The target, a DUF3850 domain-containing protein: MKTPTVHELKITPFYFELQLSGMKRFEMRCNDRNYQVGDILNLNEWDGENYTGRSMTVEVTCMLTPKEFDAIVEPFVLLGTSEELEAVL

The starting nanobody: QVQLVESGGGLVQPGGSLRLSCAASGFTVSDYTMIWVRQAPGKGPEWIAYINDEGNIYRDDSTKGRFTISRDNAKNTLYLQMTSLKPEDTALYYCARVDEGFLPFAYRGPGTQVTVSS

Predicted complex (target, then binder):
Amino acid sequence: MKTPTVHELKITPFYFELQLSGMKRFEMRCNDRNYQVGDILNLNEWDGENYTGRSMTVEVTCMLTPKEFDAIVEPFVLLGTSEELEAVL
Amino acid sequence: QVQLVESGGGLVQPGGSLRLSCAASGFTVSDYTMIWVRQAPGKGPEWIAYINDEGNIYRDDSTKGRFTISRDNAKNTLYLQMTSLKPEDTALYYCARVDEGFLPFAYRGPGTQVTVSS
Repeated sequence: MKTPTVHELKITPFYFELQLSGMKRFEMRCNDRNYQVGDILNLNEWDGENYTGRSMTVEVTCMLTPKEFDAIVEPFVLLGTSEELEAVL
Repeated sequence: QVQLVESGGGLVQPGGSLRLSCAASGFTVSDYTMIWVRQAPGKGPEWIAYINDEGNIYRDDSTKGRFTISRDNAKNTLYLQMTSLKPEDTALYYCARVDEGFLPFAYRGPGTQVTVSS
């Protein structure tokens, strides 16, 4: 079916706020989750010891990899992210 | 204060084995993606293997399964088991904690030297 994969990720409070406000529309991550364009990232705010209880979802809108772009260093990928998606119930 | 301290390097003959350790303090290794990286003289850093916070392991194909990352959560320590060592494996080996964010800067240790020569 066409259900995108949902990835559960930690994000620090500083970067959580940047995503929430729309000032940050990307994530640089190790490609440990086989990310694909169209996948969903559930960004769970993590303060270094505990989840704070806040989370937000964004869609992967584009992906830059080391295979295509020398400036992206292995094993990282650059994920373009949408603004926060509305909750799905 | 986050600290990472590597040990276990040294001089080894080709075909030999070493186990590197990375003792962590100031954070819990199982909460983060942890990575081993090496840097040979005159070359850029090269990732080797990482273990994510779910315990899944990823390896670079260049070592062709000769190197195995693991961790001991009770000791808060990351390991790299190296086998079938070759002269081209000569490098400074260090561990790092991969922080998510705008830039993939991480806390890293000072490294441990591995020298493979006959």

The nanobody's CDR3 loop lies against target T12, Y15, F26 and F76. CDR2 meets target K10, C30, D32 and R33, CDR1 reaches target W46 and P75, and framework residue W47 rests on target E74 and P75. Numbering runs sequentially along each chain rather than by an antibody scheme, and substitutions are always in the binder. Every structure and binding effect here is computed, not measured.

## Round 1: Positions 54 and 98

What does E54D + V98I do? Predicted binding stays about level, so the starting nanobody remains the working design. Binder I98 covers target C30 and F76 as valine did, and position 54 still only grazes target R33. Binder E100 loses contact with target I11 and the T12 backbone.

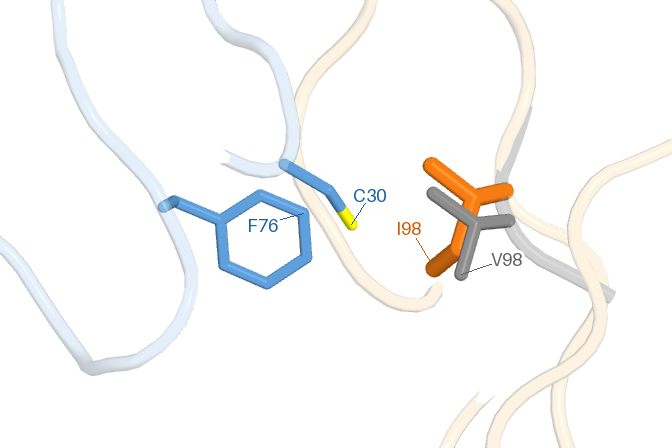
V98I beside target C30 and F76, with the old side chain gray, the new one orange and target residues blue. Each close-up shows one of several predicted models, with close polar atoms joined by dashes; the discussion ignores those that don't recur across predictions.

## Round 2: Positions 50 and 98

How does Y50I + V98K fare? The modelled interface deteriorates sharply, leaving no reliable placement for the binder. Its Y50 had covered target C30, D32 and P75, and its V98 target C30 and F76. Losing the ring or burying a charge could each be responsible.

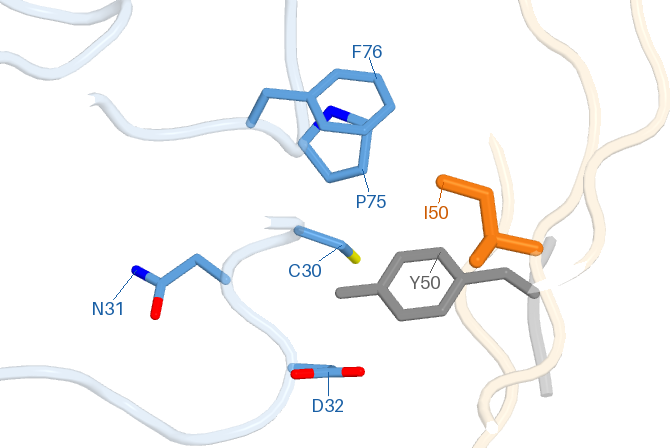
Y50I with target C30, D32, P75 and F76.

## Round 3: Leucine at 102

Does F102L make a difference? It is computed to be roughly neutral and is not kept. Leucine holds on to target Y15 but gives up target F26, suggesting that the latter contact is dispensable.

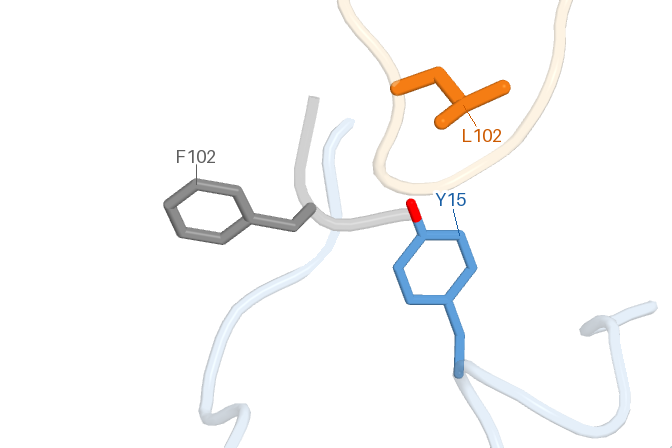
F102L near target Y15, with the old binder overlaid on the new pose.

## Round 4: Tyrosine at 102

What about F102Y? Predicted binding hardly moves, and phenylalanine stays. Tyrosine, too, keeps target Y15 and loses target F26.

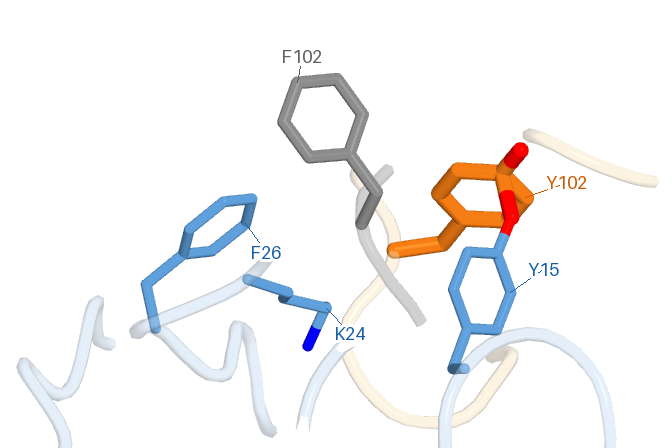
F102Y among target Y15, K24 and F26.

## Round 5: Positions 33 and 105

What comes of T33I + F105Y? The modelled interface improves, and both enter the working design. Threonine only brushed target C30 and D32, whereas isoleucine settles against C30. Binder position 105, previously without a steady partner, now meets target F76. Either added nonpolar contact could explain the gain.

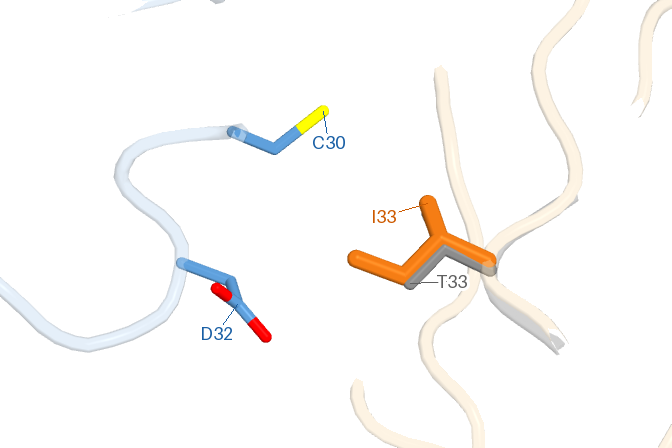
T33I next to target C30 and D32.

## Round 6: Position 58

What happens when Y58F removes a hydroxyl? The substitution is predicted to strengthen binding and is carried forward. The ring still leans on target D32 but loses its hydrogen bond to that residue's backbone, while binder E100 gains contact with target Y15. Perhaps the bond never repaid the cost of stripping water from the hydroxyl.

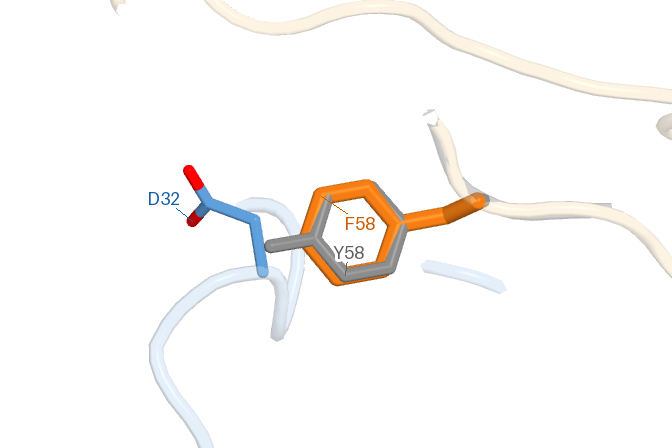
Y58F beside target D32.

## Round 7: Positions 31 and 52

Where does D31R + N52V lead? It is computed to be highly unfavorable, and no trustworthy pose emerges. Binder D31 had rested on target W46, and binder N52 had hydrogen-bonded to target D32. Valine's side chain cannot make that bond, though arginine's bulk and reversed charge may also contribute.

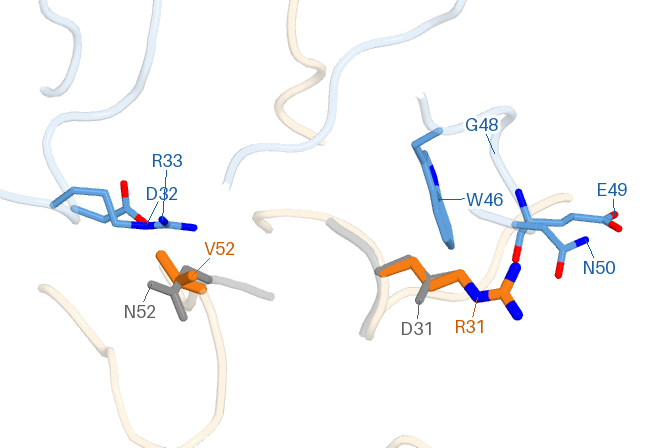
D31R + N52V overlaid on the earlier design's pose, near target D32, R33 and W46.

## Round 8: Positions 31 and 101

How does the site respond to D31L + G101Y? Predicted binding is about the same, so neither is adopted. Binder L31 keeps target W46 and adds a backbone hydrogen bond to target K10, while binder Y101 and Y32 settle against target Y15 and W46, respectively. Losing the salt bridge from binder D53 to target R33 may offset these gains.

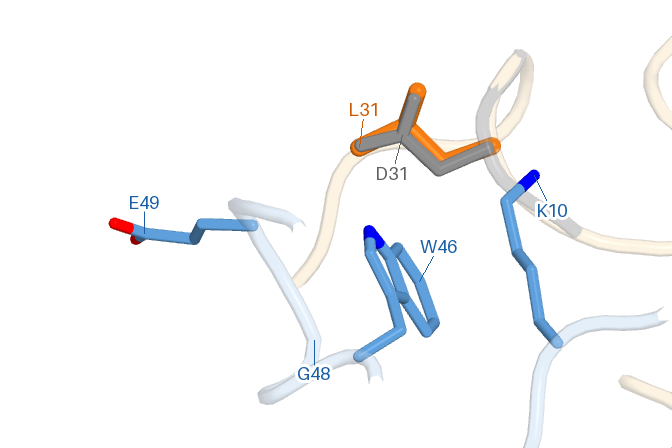
D31L with target K10 and W46.

## Round 9: Positions 32 and 102

What is the effect of Y32K + F102I? The variant is predicted to bind much more weakly. Isoleucine loses target F26 and only skims target Y15, while lysine gives up tyrosine's faint contacts with target W46 and G48. Leucine and tyrosine at 102 both held Y15, so isoleucine's branched shape may fit poorly, but the lysine could also be responsible.

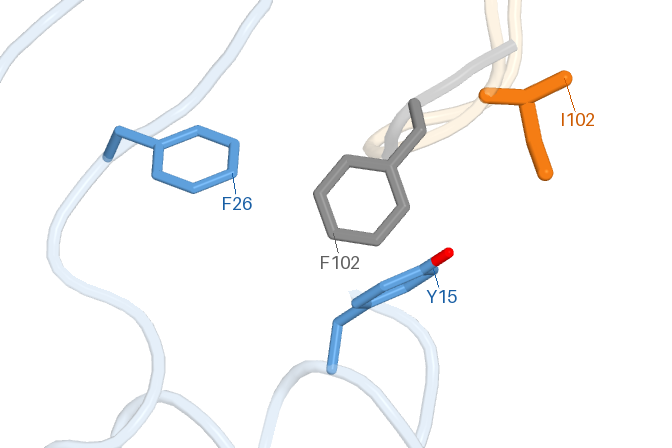
F102I near target Y15 and F26.

## Round 10: Positions 32 and 50

How does Y32H + Y50M compare? The modelled interface deteriorates severely. Methionine still reaches target C30, D32 and P75 but lacks tyrosine's hydrogen bond to the D32 backbone. Histidine finds no steady partner, and binder I35 slips off target P75. Either tyrosine may help seat the surrounding loops.

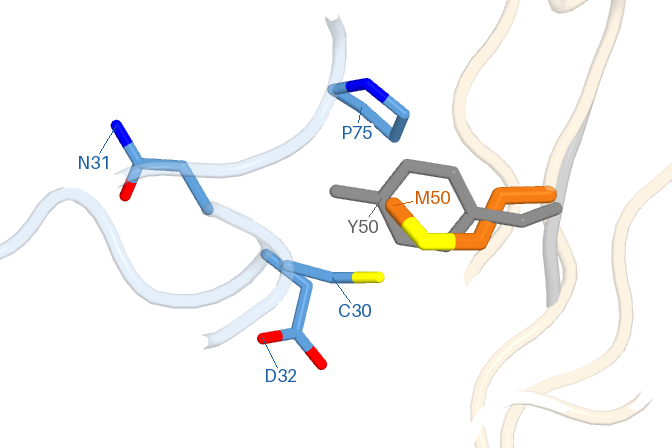
Y50M among target C30, D32 and P75.

## Round 11: Positions 98 and 105

What follows from V98L + Y105S? The pair is predicted to weaken binding. Leucine keeps target F76 but loses target C30, and serine gives up tyrosine's contact with F76. Binder L103 now touches that ring, apparently without making up for the lost packing.

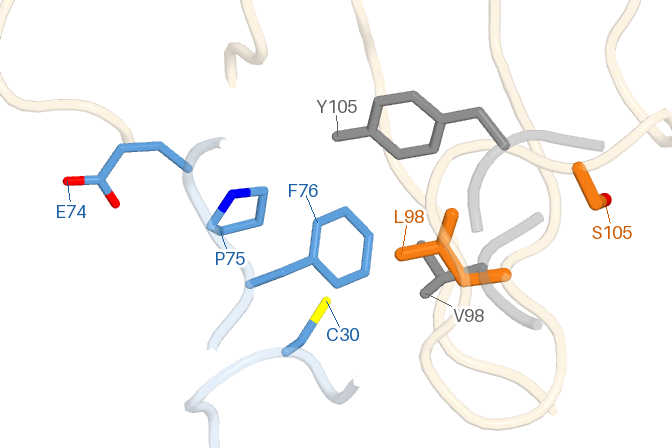
V98L + Y105S around target C30, P75 and F76.

## Round 12: Positions 100 and 105

Does E100D + Y105F shift anything? The computed effect is about neutral, and the working design stands. Aspartate preserves the hydrogen bonds to target T12 while letting go of target Y15 and R29. Phenylalanine still meets target F76, so that contact needs no hydroxyl.

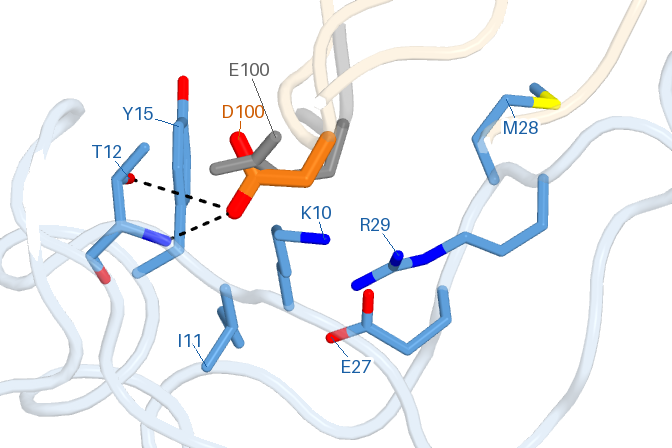
E100D with target I11, T12, Y15 and R29.

## Round 13: Positions 52 and 102

What does N52D + F102N bring? It is computed to be unfavorable. A hydrogen bond to target D32 gives way to two neighboring negative charges, and the small, polar asparagine retains target Y15 but not F26. Binder E100 also trades its hydrogen bonds to target T12 for a salt bridge with target R29. Any of these could carry the cost.

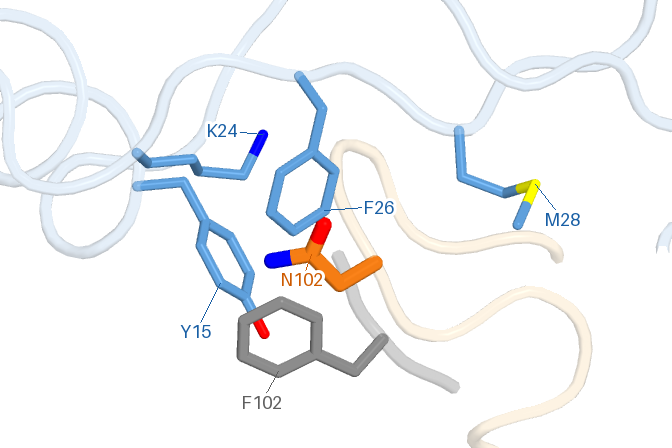
F102N beside target Y15, K24 and F26.

## Round 14: Positions 33 and 50

How does I33Y + Y50H turn out? The modelled interface deteriorates. Binder Y33 adds a hydrogen bond to target D32, but H50 loses both its packing and its backbone bond there. The salt bridge from binder D53 to target R33 also goes. A tyrosine at 33 apparently cannot stand in for one at 50.

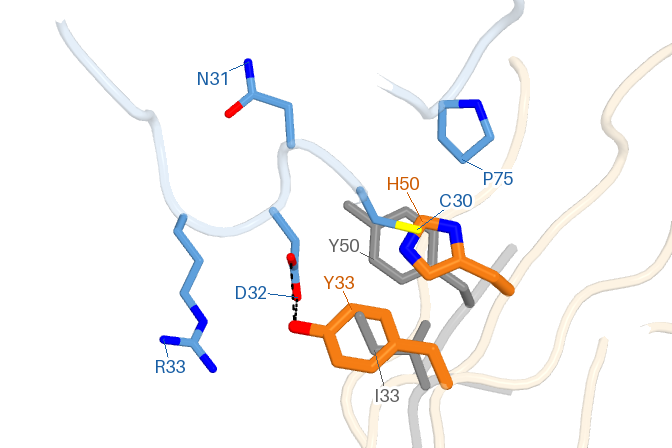
I33Y + Y50H near target C30, D32, R33 and P75.

## Round 15: Positions 33 and 52

What happens with I33L + N52Q? This variant is predicted to bind more weakly, although leucine still touches target C30 and glutamine still bonds to target D32. Binder V98 loses target C30, and binder E54 replaces D53 as the partner of target R33. These shifts hint at a poorer fit without clearly explaining it.

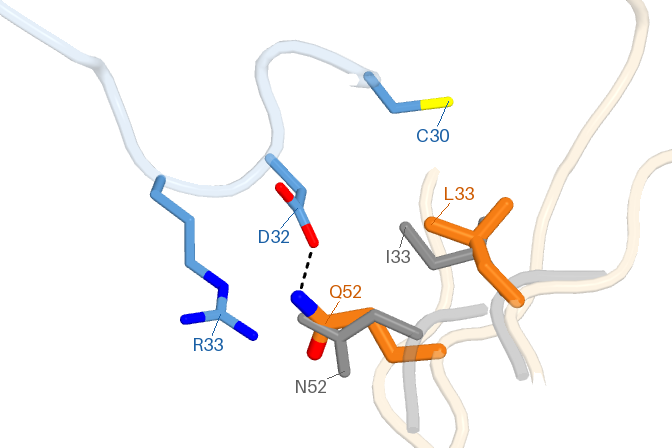
I33L + N52Q with target C30, D32 and R33.

## Round 16: Positions 54 and 58

And E54D + F58I? Together they are predicted to weaken binding. Position 54 still grazes target R33, and isoleucine still contacts target D32. Other contacts are even gained, so contacts alone do not explain the result. Since E54D appeared in a neutral pair earlier, losing the flat ring is the likelier cause.

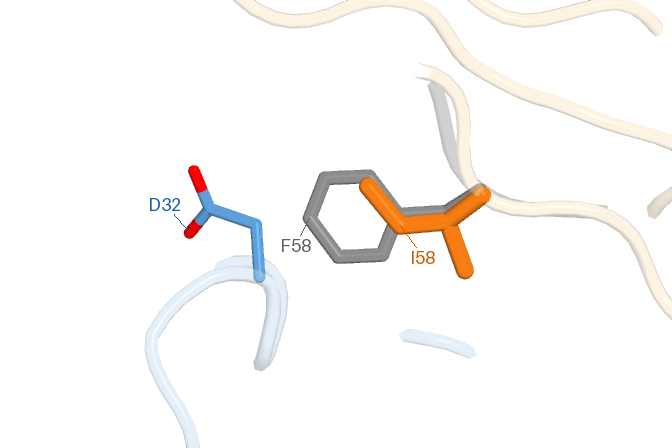
F58I next to target D32.

## Round 17: Positions 53 and 100

What does D53E + E100D do? The modelled interface improves greatly, and both substitutions are kept. Binder E53 retains the salt bridge to target K10, loses the one to R33 and approaches the like-charged D32. Binder D100 holds target I11 and T12 but releases Y15 and R29. These contacts do not account for so large a gain. E100D was neutral alongside Y105F, which points toward D53E or the combination, but neither is tested alone.

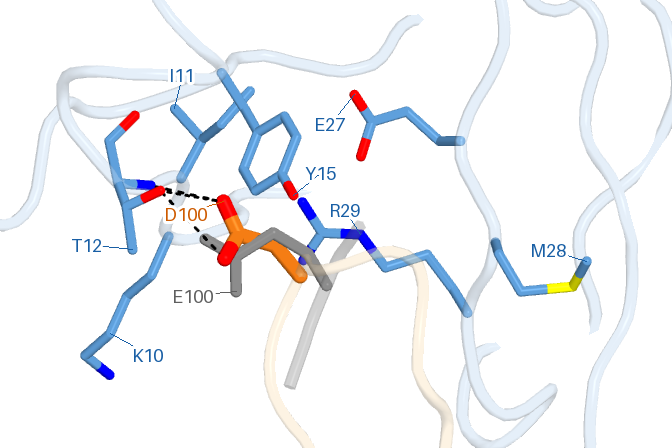
E100D among target K10, I11, T12, Y15 and R29.

## What this target wants

The best design carries T33I + D53E + Y58F + E100D + F105Y. Its interface is confidently modelled, and it is predicted to bind much more tightly than the starting nanobody.

Its sequence: QVQLVESGGGLVQPGGSLRLSCAASGFTVSDYIMIWVRQAPGKGPEWIAYINEEGNIFRDDSTKGRFTISRDNAKNTLYLQMTSLKPEDTALYYCARVDDGFLPYAYRGPGTQVTVSS

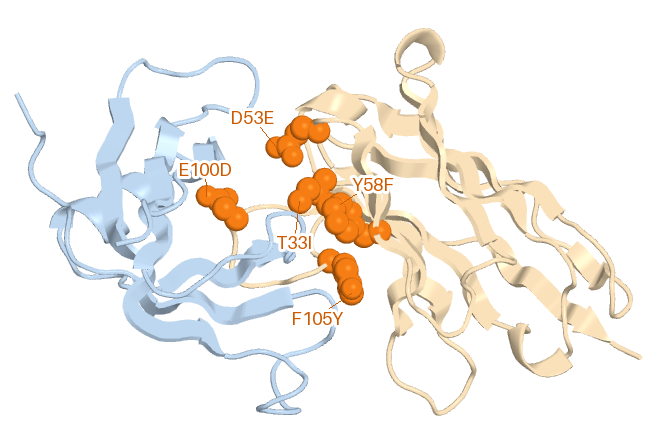
The final complex, with the target pale blue, the binder pale orange and side chains that differ from the start as orange spheres.

The predictions favor snug, largely nonpolar cover over target C30, P75 and F76, supplied by binder I33, I35, W47, Y50, V98, P104 and an aromatic residue at 105. Around target D32, they favor neutral hydrogen-bond donors, binder Y50 and N52, with phenylalanine at 58. Against target Y15, binder position 102 accepts phenylalanine, leucine or tyrosine. The preferred acidic pair is binder E53 facing target K10 and binder D100 bonding to target T12, while binder D31 and Y32 hold target W46.

They disfavor variants that replace binder Y32, Y50 or N52, or that put lysine or leucine at 98, isoleucine or asparagine at 102, serine at 105 or isoleucine at 58. Each of these warnings comes from paired substitutions, so the share due to any single residue remains uncertain.